Student: The target is a DUF3291 domain-containing protein from Nocardiopsis, with the sequence: MPFLAQRRHDTVRRTPRRRPNPVGEGGSALRAGWPVLVEARVLRGDRRHLGAFAAALRERARRDPGHLEEVHFLDEGERVRLVSLWRSPGGLRSFVEAAHRDVLAFRAASGAFPEVERTLWWSAAGTPVPPGEAGERAAWLRAHGPGARAFTLSSPVPPPA

The starting minibinder is: MIKIILDNGKLEINASNVPGLESAEFEVEVTEDSVTLKGTIKKNNSEIEIDIDVEAKDGTVVVLLDTPEPLIIQITRKSKDTVKIEIAFL

Modelled complex:
Amino acid sequence: MPFLAQRRHDTVRRTPRRRPNPVGEGGSALRAGWPVLVEARVLRGDRRHLGAFAAALRERARRDPGHLEEVHFLDEGERVRLVSLWRSPGGLRSFVEAAHRDVLAFRAASGAFPEVERTLWWSAAGTPVPPGEAGERAAWLRAHGPGARAFTLSSPVPPPA
Amino acid sequence: MIKIILDNGKLEINASNVPGLESAEFEVEVTEDSVTLKGTIKKNNSEIEIDIDVEAKDGTVVVLLDTPEPLIIQITRKSKDTVKIEIAFL
Repeated sequence: MPFLAQRRHDTVRRTPRRRPNPVGEGGSALRAGWPVLVEARVLRGDRRHLGAFAAALRERARRDPGHLEEVHFLDEGERVRLVSLWRSPGGLRSFVEAAHRDVLAFRAASGAFPEVERTLWWSAAGTPVPPGEAGERAAWLRAHGPGARAFTLSSPVPPPA
Repeated sequence: MIKIILDNGKLEINASNVPGLESAEFEVEVTEDSVTLKGTIKKNNSEIEIDIDVEAKDGTVVVLLDTPEPLIIQITRKSKDTVKIEIAFL
């Protein structure tokens, strides 16, 4: 064998996780100044099915105990932009893993996987997300990689003090 | 999405619409009843290593990976010498 792959043990085969449905209502109270995780998500794919995919993700998020609020939603046909507030990167990760079912449904309907781009940053509860901020942070992330201004689920940044 | 096709020993790797992708390198080996996928994805200054060996004699197998960035991998075995692998980020 002319090439030996470098290995980390990041290979896992598992069934989709089942979680008890925790009571999500108790964590919906936001006080000004508390750290909240902002997620900007851009979805791309077949316009005939992308709207249904986005709707499925939004419904799943509404039931997810880590989800706090949807701040922006824009359906542009072959591109959907979502900005949401989450309690933590761990909570968001659990949602993302559970949403594999929605990804597979989109694949089955459209014949292709959707493209999902995600940009994360910390903000404070009660602080508006200005128009254009999600785009600016996504551009920063693409140019510099993860850091305090924008990060990913693979490189989470702790909230500011 | 990253699409990998192995057809009679010829390997083709195409990536489209993967924001932040810097590189993707893969090896694919097939046996009568299994597919081995090994490789590295570099994306957003992060590195994801994939090393899986799955039973895939015919039809489609879906693999959900607990990598630092969550991935789903769909392996479609078209014949003993032909496999399509699609890697999508969740």

Tutor: Every structure and binding change here comes from a computer model judging predicted interfaces, and none is measured.

Student: In the first round, tell me whether mutating the binder's leucine 64 to asparagine and proline 70 to valine affects how it binds.

Tutor: It seems to: predicted binding weakens, so the starting design remains the parent sequence. Both positions lie in loops. Leu64 rests against the target's His100, which Asn64 only grazes, while Val70 keeps proline's contacts with the target's Arg93, Val96 and Glu97. Losing a nonpolar partner for His100 may be the cost, as may losing proline's rigidity, but this round cannot separate them.

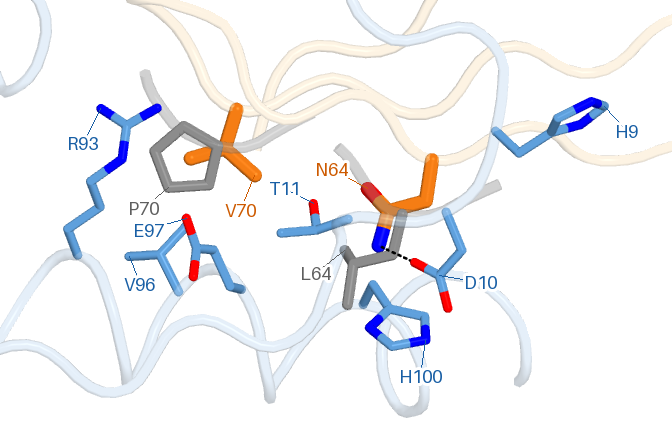
Leucine 64 to asparagine and proline 70 to valine, with old side chains gray, new ones orange, and target residues, including Arg93, Val96, Glu97 and His100, blue. In every panel, a dashed line is a polar contact in that particular model; some don't hold up in repeat predictions, and the text doesn't count them.

Student: Does aspartate 81 to lysine leave the binder's affinity intact?

Tutor: Yes, predicted affinity is intact. Neither side chain at this loop position holds a contact with the target, which probably explains why reversing the charge matters so little. A tie leaves the parent sequence as it is.

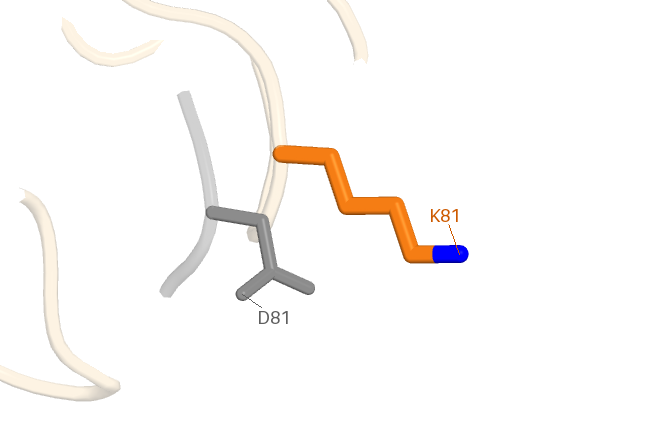
Aspartate 81 to lysine, with no target residue close enough to draw.

Student: Tell me whether the threonine 31 to serine variant gains or loses affinity.

Tutor: Neither; computed affinity is about the same, and Thr31 stays. The mutation trims a methyl group from a loop residue that has no lasting contact with the target in either form.

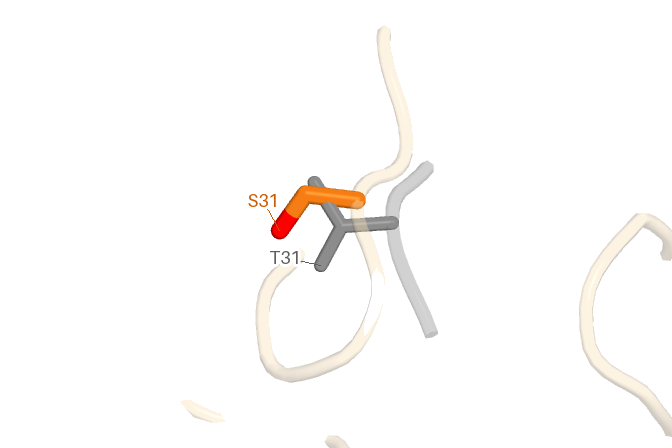
Threonine 31 to serine, with no target residue nearby.

Student: Weaker or stronger: the binder with lysine 38 to glutamate and isoleucine 72 to glutamine?

Tutor: Far weaker in the prediction, and both are discarded. No reliable bound arrangement emerges, so only the old contacts can guide us. Lys38, on strand 4, has no steady partner, whereas Ile72, on strand 7, nestles against the target's Leu104 and Phe113. A polar amide suits that oily patch poorly, making Gln72 the likelier cause, though it is not tested alone.

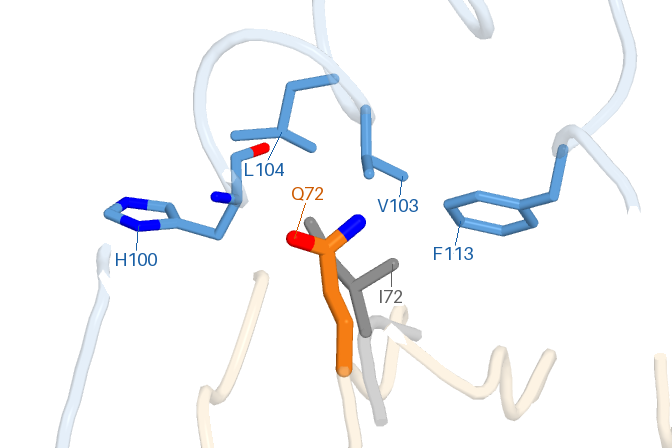
Isoleucine 72 to glutamine, beside the target's His100, Val103, Leu104 and Phe113.

Student: Does glutamate 49 to glycine undermine what the parent sequence already does well?

Tutor: No, it keeps pace in the model, though it is not adopted. Glycine can destabilize a strand, but this strand 5 position has no persistent target contact before or after, and no clear penalty appears.

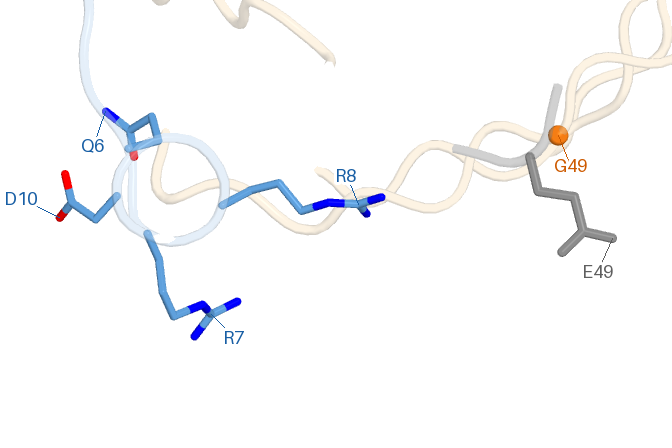
Glutamate 49 to glycine, with the target's Gln6, Arg7, Arg8 and Asp10.

Student: Is it true that isoleucine 72 to tryptophan with glutamate 86 to alanine would leave binding unaffected?

Tutor: No, predicted binding would drop sharply, so neither is kept. The model cannot place this binder with confidence. Tryptophan is hydrophobic, but may be too bulky for the space Ile72 fills beside the target's Leu104 and Phe113. On strand 8, alanine removes a side chain that forms a salt bridge with the target's Arg107 and leans on Phe113. Either mutation, or both, could be responsible.

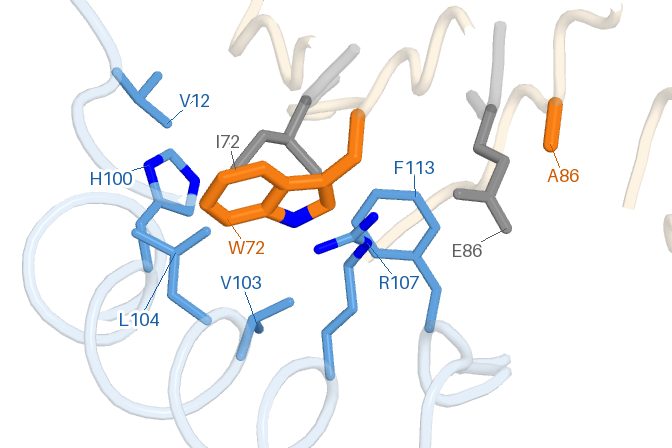
Isoleucine 72 to tryptophan and glutamate 86 to alanine, near the target's His100, Val103, Leu104, Arg107 and Phe113.

Student: Tell me whether isoleucine 50 to serine plus aspartate 66 to tyrosine affects binding.

Tutor: It seems to: modelled binding weakens greatly, with no trustworthy complex, and the parent sequence stands. In its loop, Asp66 forms a salt bridge with the target's Arg14, although it also lies near the negative Glu97. Tyrosine removes the charge and adds bulk. Ile50, on strand 5, has no steady target contact, but might support the binder's own fold in a way serine cannot. The blame remains unassigned.

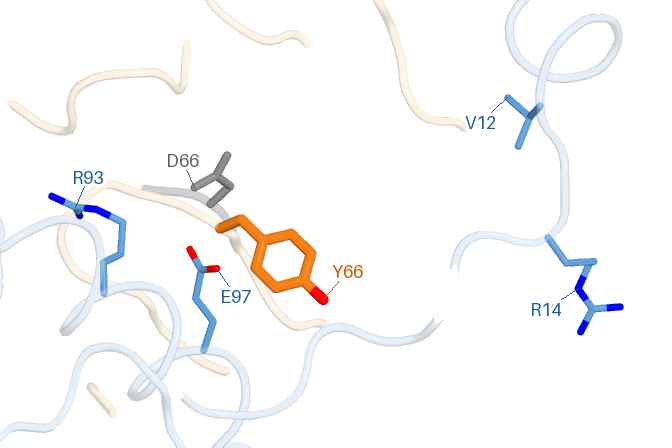
Aspartate 66 to tyrosine, with the target's Val12, Arg14, Arg93 and Glu97.

Student: Do glutamate 29 to arginine and lysine 38 to methionine leave affinity intact?

Tutor: Yes, affinity is expected to hold, and neither is carried forward. These positions on strands 3 and 4 do not engage the target before or after. The binder shifts, bringing its Pro70 against the target's Leu153, without evident benefit.

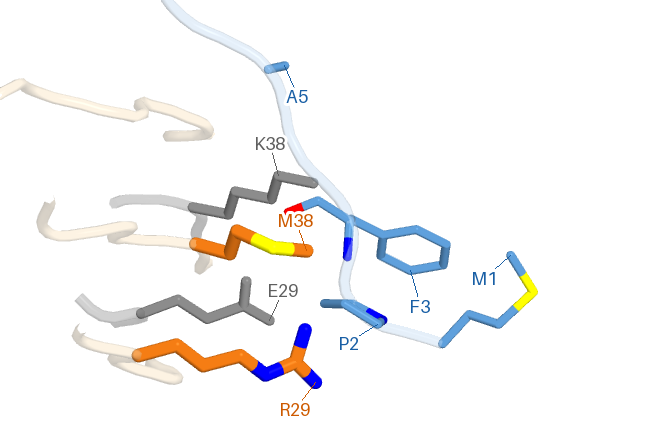
Glutamate 29 to arginine and lysine 38 to methionine, with the target's Met1, Pro2, Phe3 and Ala5.

Student: Does the proline 19 to lysine variant gain or lose affinity?

Tutor: Neither; predicted affinity is essentially unchanged, so Pro19 stays. Both residues at this loop position lie against the target's Glu117. Lysine might seem a good match for that acid, but it also approaches the target's positive Arg44, so attraction and repulsion may cancel.

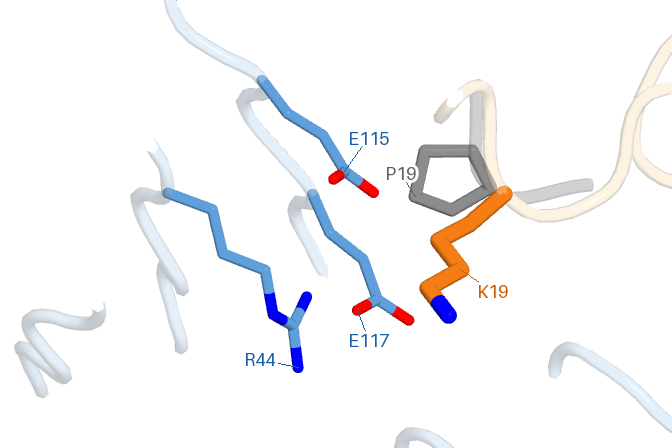
Proline 19 to lysine, near the target's Arg44, Glu115 and Glu117.

Student: Weaker or stronger: the binder with glutamate 69 to histidine?

Tutor: Neither, by the prediction, and Glu69 remains. From its loop, glutamate only brushes the target's Arg93 and Ser154, and histidine just skims Ser154. The binder's Ile72 picks up contacts with the target's His100 and Val103, but these bring no clear gain.

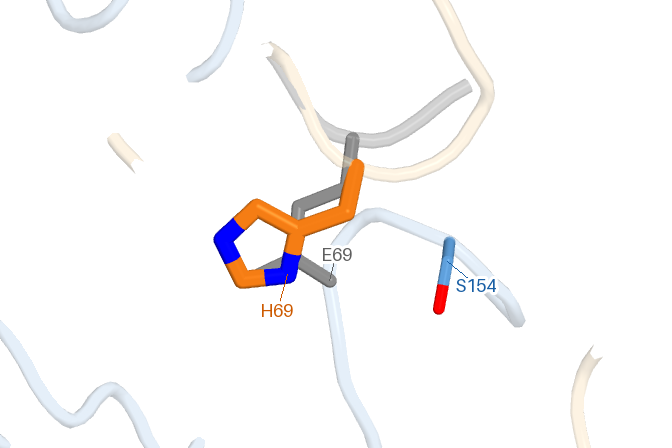
Glutamate 69 to histidine, beside the target's Ser154.

Student: Does alanine 88 to tyrosine undermine what the parent sequence does well?

Tutor: No, its computed binding keeps pace, without earning it a place. Ala88, on strand 8, touches the target's Phe113. Tyrosine also reaches the target's Val103 and Pro114, and hydrogen bonds to the Pro114 backbone. However, the binder moves, so its Pro19 leaves the target's Glu117 and its Ser46 loses a hydrogen bond to the target's Ser155. Those losses plausibly offset the local gains.

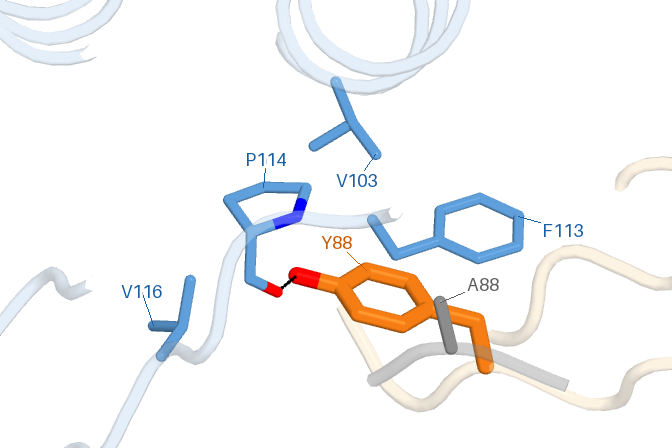
Alanine 88 to tyrosine, with the target's Val103, Phe113, Pro114 and Val116.

Student: Is it true that glutamate 86 to leucine would leave binding unaffected?

Tutor: Yes, essentially unaffected in the model, so Glu86 stays. Leucine gives up the salt bridge to the target's Arg107 but still sits against Phe113. Meanwhile the binder's Lys84 is no longer close to that arginine, and its Leu90 reaches the target's Val96. The salt bridge therefore looks replaceable, at least with these possible compensations.

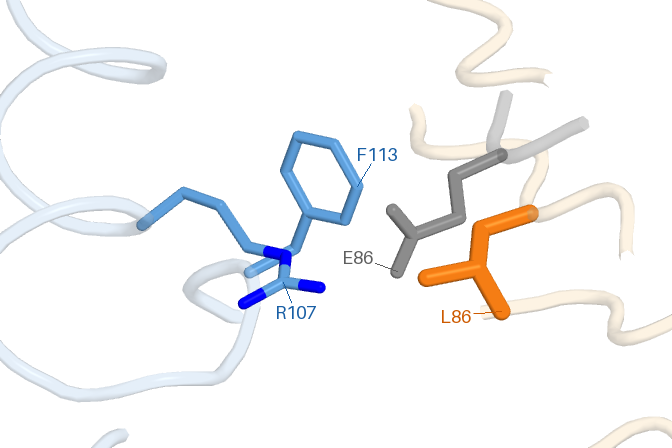
Glutamate 86 to leucine, beside the target's Arg107 and Phe113.

Student: Tell me whether glutamate 49 to tryptophan affects binding.

Tutor: It doesn't appear to in the prediction, and the parent sequence is unchanged. Even this large ring finds no stable partner on the target. With glycine also tolerated, side chain size seems to matter little here.

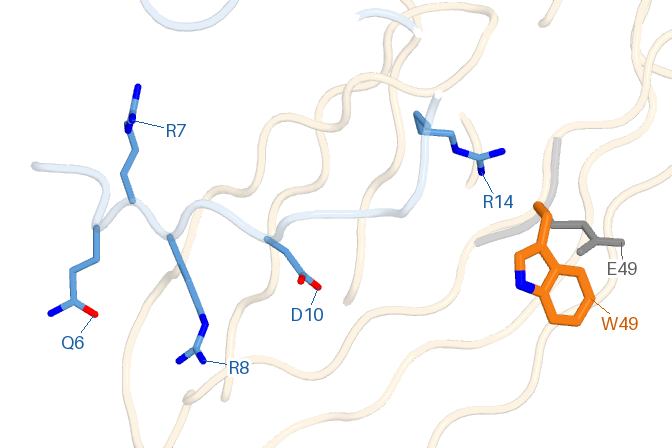
Glutamate 49 to tryptophan, with the target's Gln6, Arg7, Arg8, Asp10 and Arg14.

Student: Does lysine 84 to glutamate leave affinity where it is?

Tutor: No, predicted affinity actually increases, and Glu84 joins the parent sequence. Lys84, on strand 8, puts a positive charge near the target's positive Arg107. Glutamate makes no steady contact of its own, so the gain probably comes from relieving that repulsion.

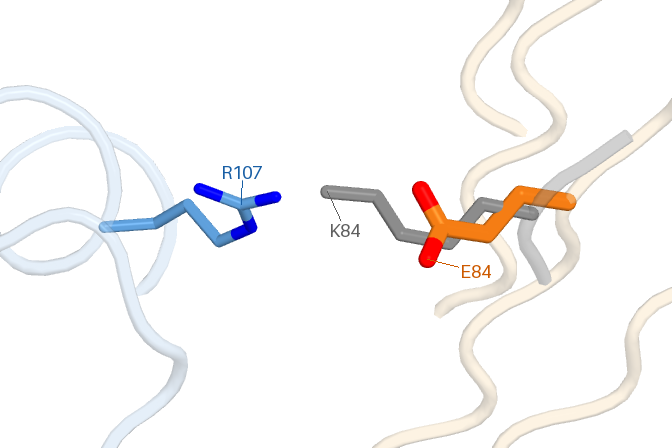
Lysine 84 to glutamate, with the target's Arg107.

Student: On that new parent sequence, tell me whether the glutamine 74 to leucine variant gains or loses affinity.

Tutor: It gains affinity in the model, and Leu74 is carried forward. Gln74, on strand 7, meets only the target's Phe113. Leucine keeps that contact and adds Leu104 and Arg107 on the target's helix. A nonpolar side chain likely suits this surface better, since even arginine offers a hydrocarbon stalk. Elsewhere, the binder's Ile72 gains contact with the target's His100, while its Ser46 loses the hydrogen bond to the target's Ser155.

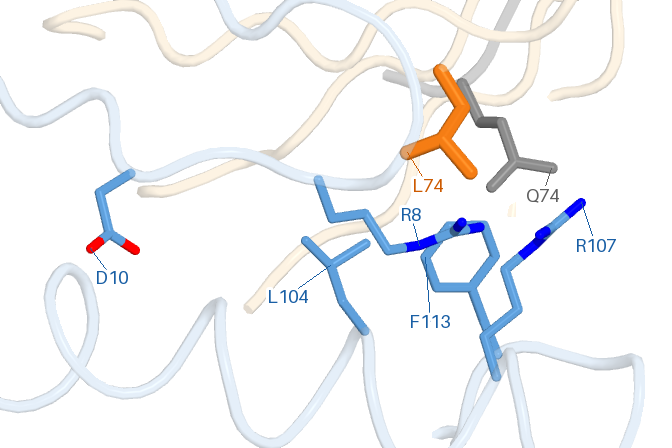
Glutamine 74 to leucine, with target residues including Leu104, Arg107 and Phe113.

Student: Weaker or stronger: the binder with aspartate 53 to glutamate and leucine 74 to tyrosine?

Tutor: Stronger, as predicted against the Leu74 design, and both mutations enter the parent sequence. Tyr74 preserves the contacts with the target's Leu104, Arg107 and Phe113 and adds a hydrogen bond to Arg107. A ring tipped with a hydroxyl seems well matched to an oily patch with a charged edge. Position 53, on strand 5, has no lasting target contact either way, so tyrosine is the likelier contributor, although this round does not isolate it.

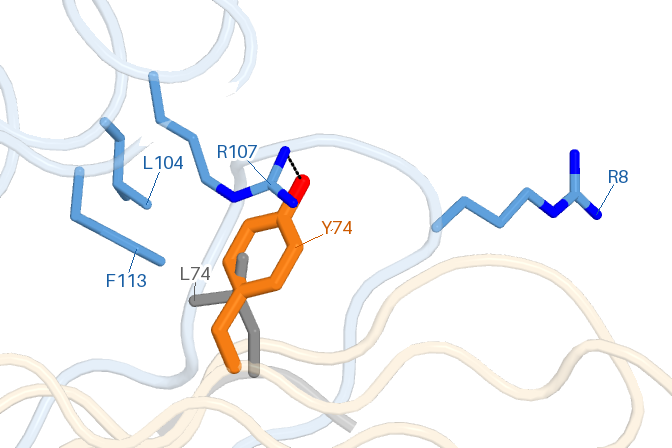
Leucine 74 to tyrosine, near the target's Arg8, Leu104, Arg107 and Phe113.

Student: Do valine 61 to histidine and proline 68 to glutamate undermine what the parent sequence now does well?

Tutor: Yes, they undermine its predicted binding, and both are dropped. Val61, on strand 6, rests on the target's Gln6, a contact histidine loses. In the loop, Glu68 retains proline's backbone hydrogen bond to the target's Arg93 and its contact with Ser154. The lost valine contact or a floppier loop could explain the decline.

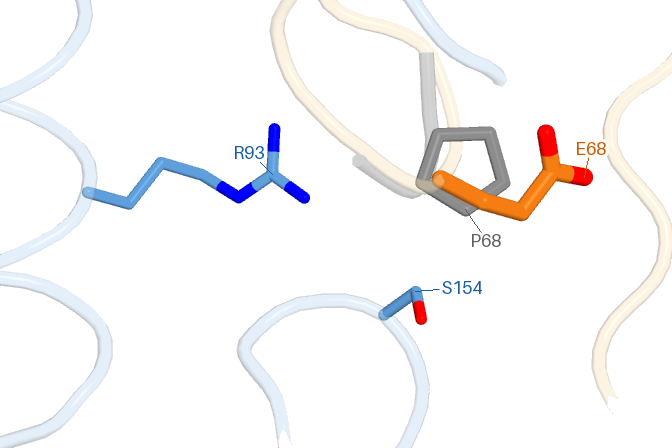
Proline 68 to glutamate, beside the target's Arg93 and Ser154.

Student: Which design comes out best overall?

Tutor: The one carrying aspartate 53 to glutamate, glutamine 74 to tyrosine and lysine 84 to glutamate. Its interface is modelled with confidence, and it is predicted to bind far better than the start. Its sequence is: MIKIILDNGKLEINASNVPGLESAEFEVEVTEDSVTLKGTIKKNNSEIEIDIEVEAKDGTVVVLLDTPEPLIIYITRKSKDTVEIEIAFL

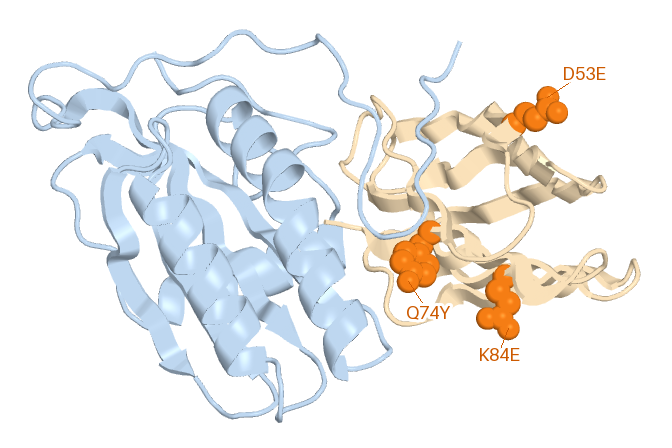
The whole final complex, with the target pale blue, the binder pale orange and side chains that differ from the start as orange spheres.

Student: So what does this target want from a binder?

Tutor: The predictions favor nonpolar cover over the target's His100, Val103, Leu104 and Phe113, supplied by the binder's Val62, Leu64, Ile72, Ala88 and Leu90. At binder position 74, they prefer leucine to glutamine, and the best design has a tyrosine that also hydrogen bonds to the target's Arg107. Near that arginine, they favor glutamate over lysine at position 84, and accept glutamate or leucine at 86.

Around this core, the binder's Thr67 and Pro68 make backbone hydrogen bonds to the target's Arg93, its Pro70 lies against Arg93, Val96 and Leu153, and its Val61 meets Gln6. The predictions favor keeping these, along with the binder's Ile50 and Asp66. They caution against a polar or very bulky residue at 72, a polar one at 64, and replacing the prolines at 68 and 70, though each warning rests on paired mutations.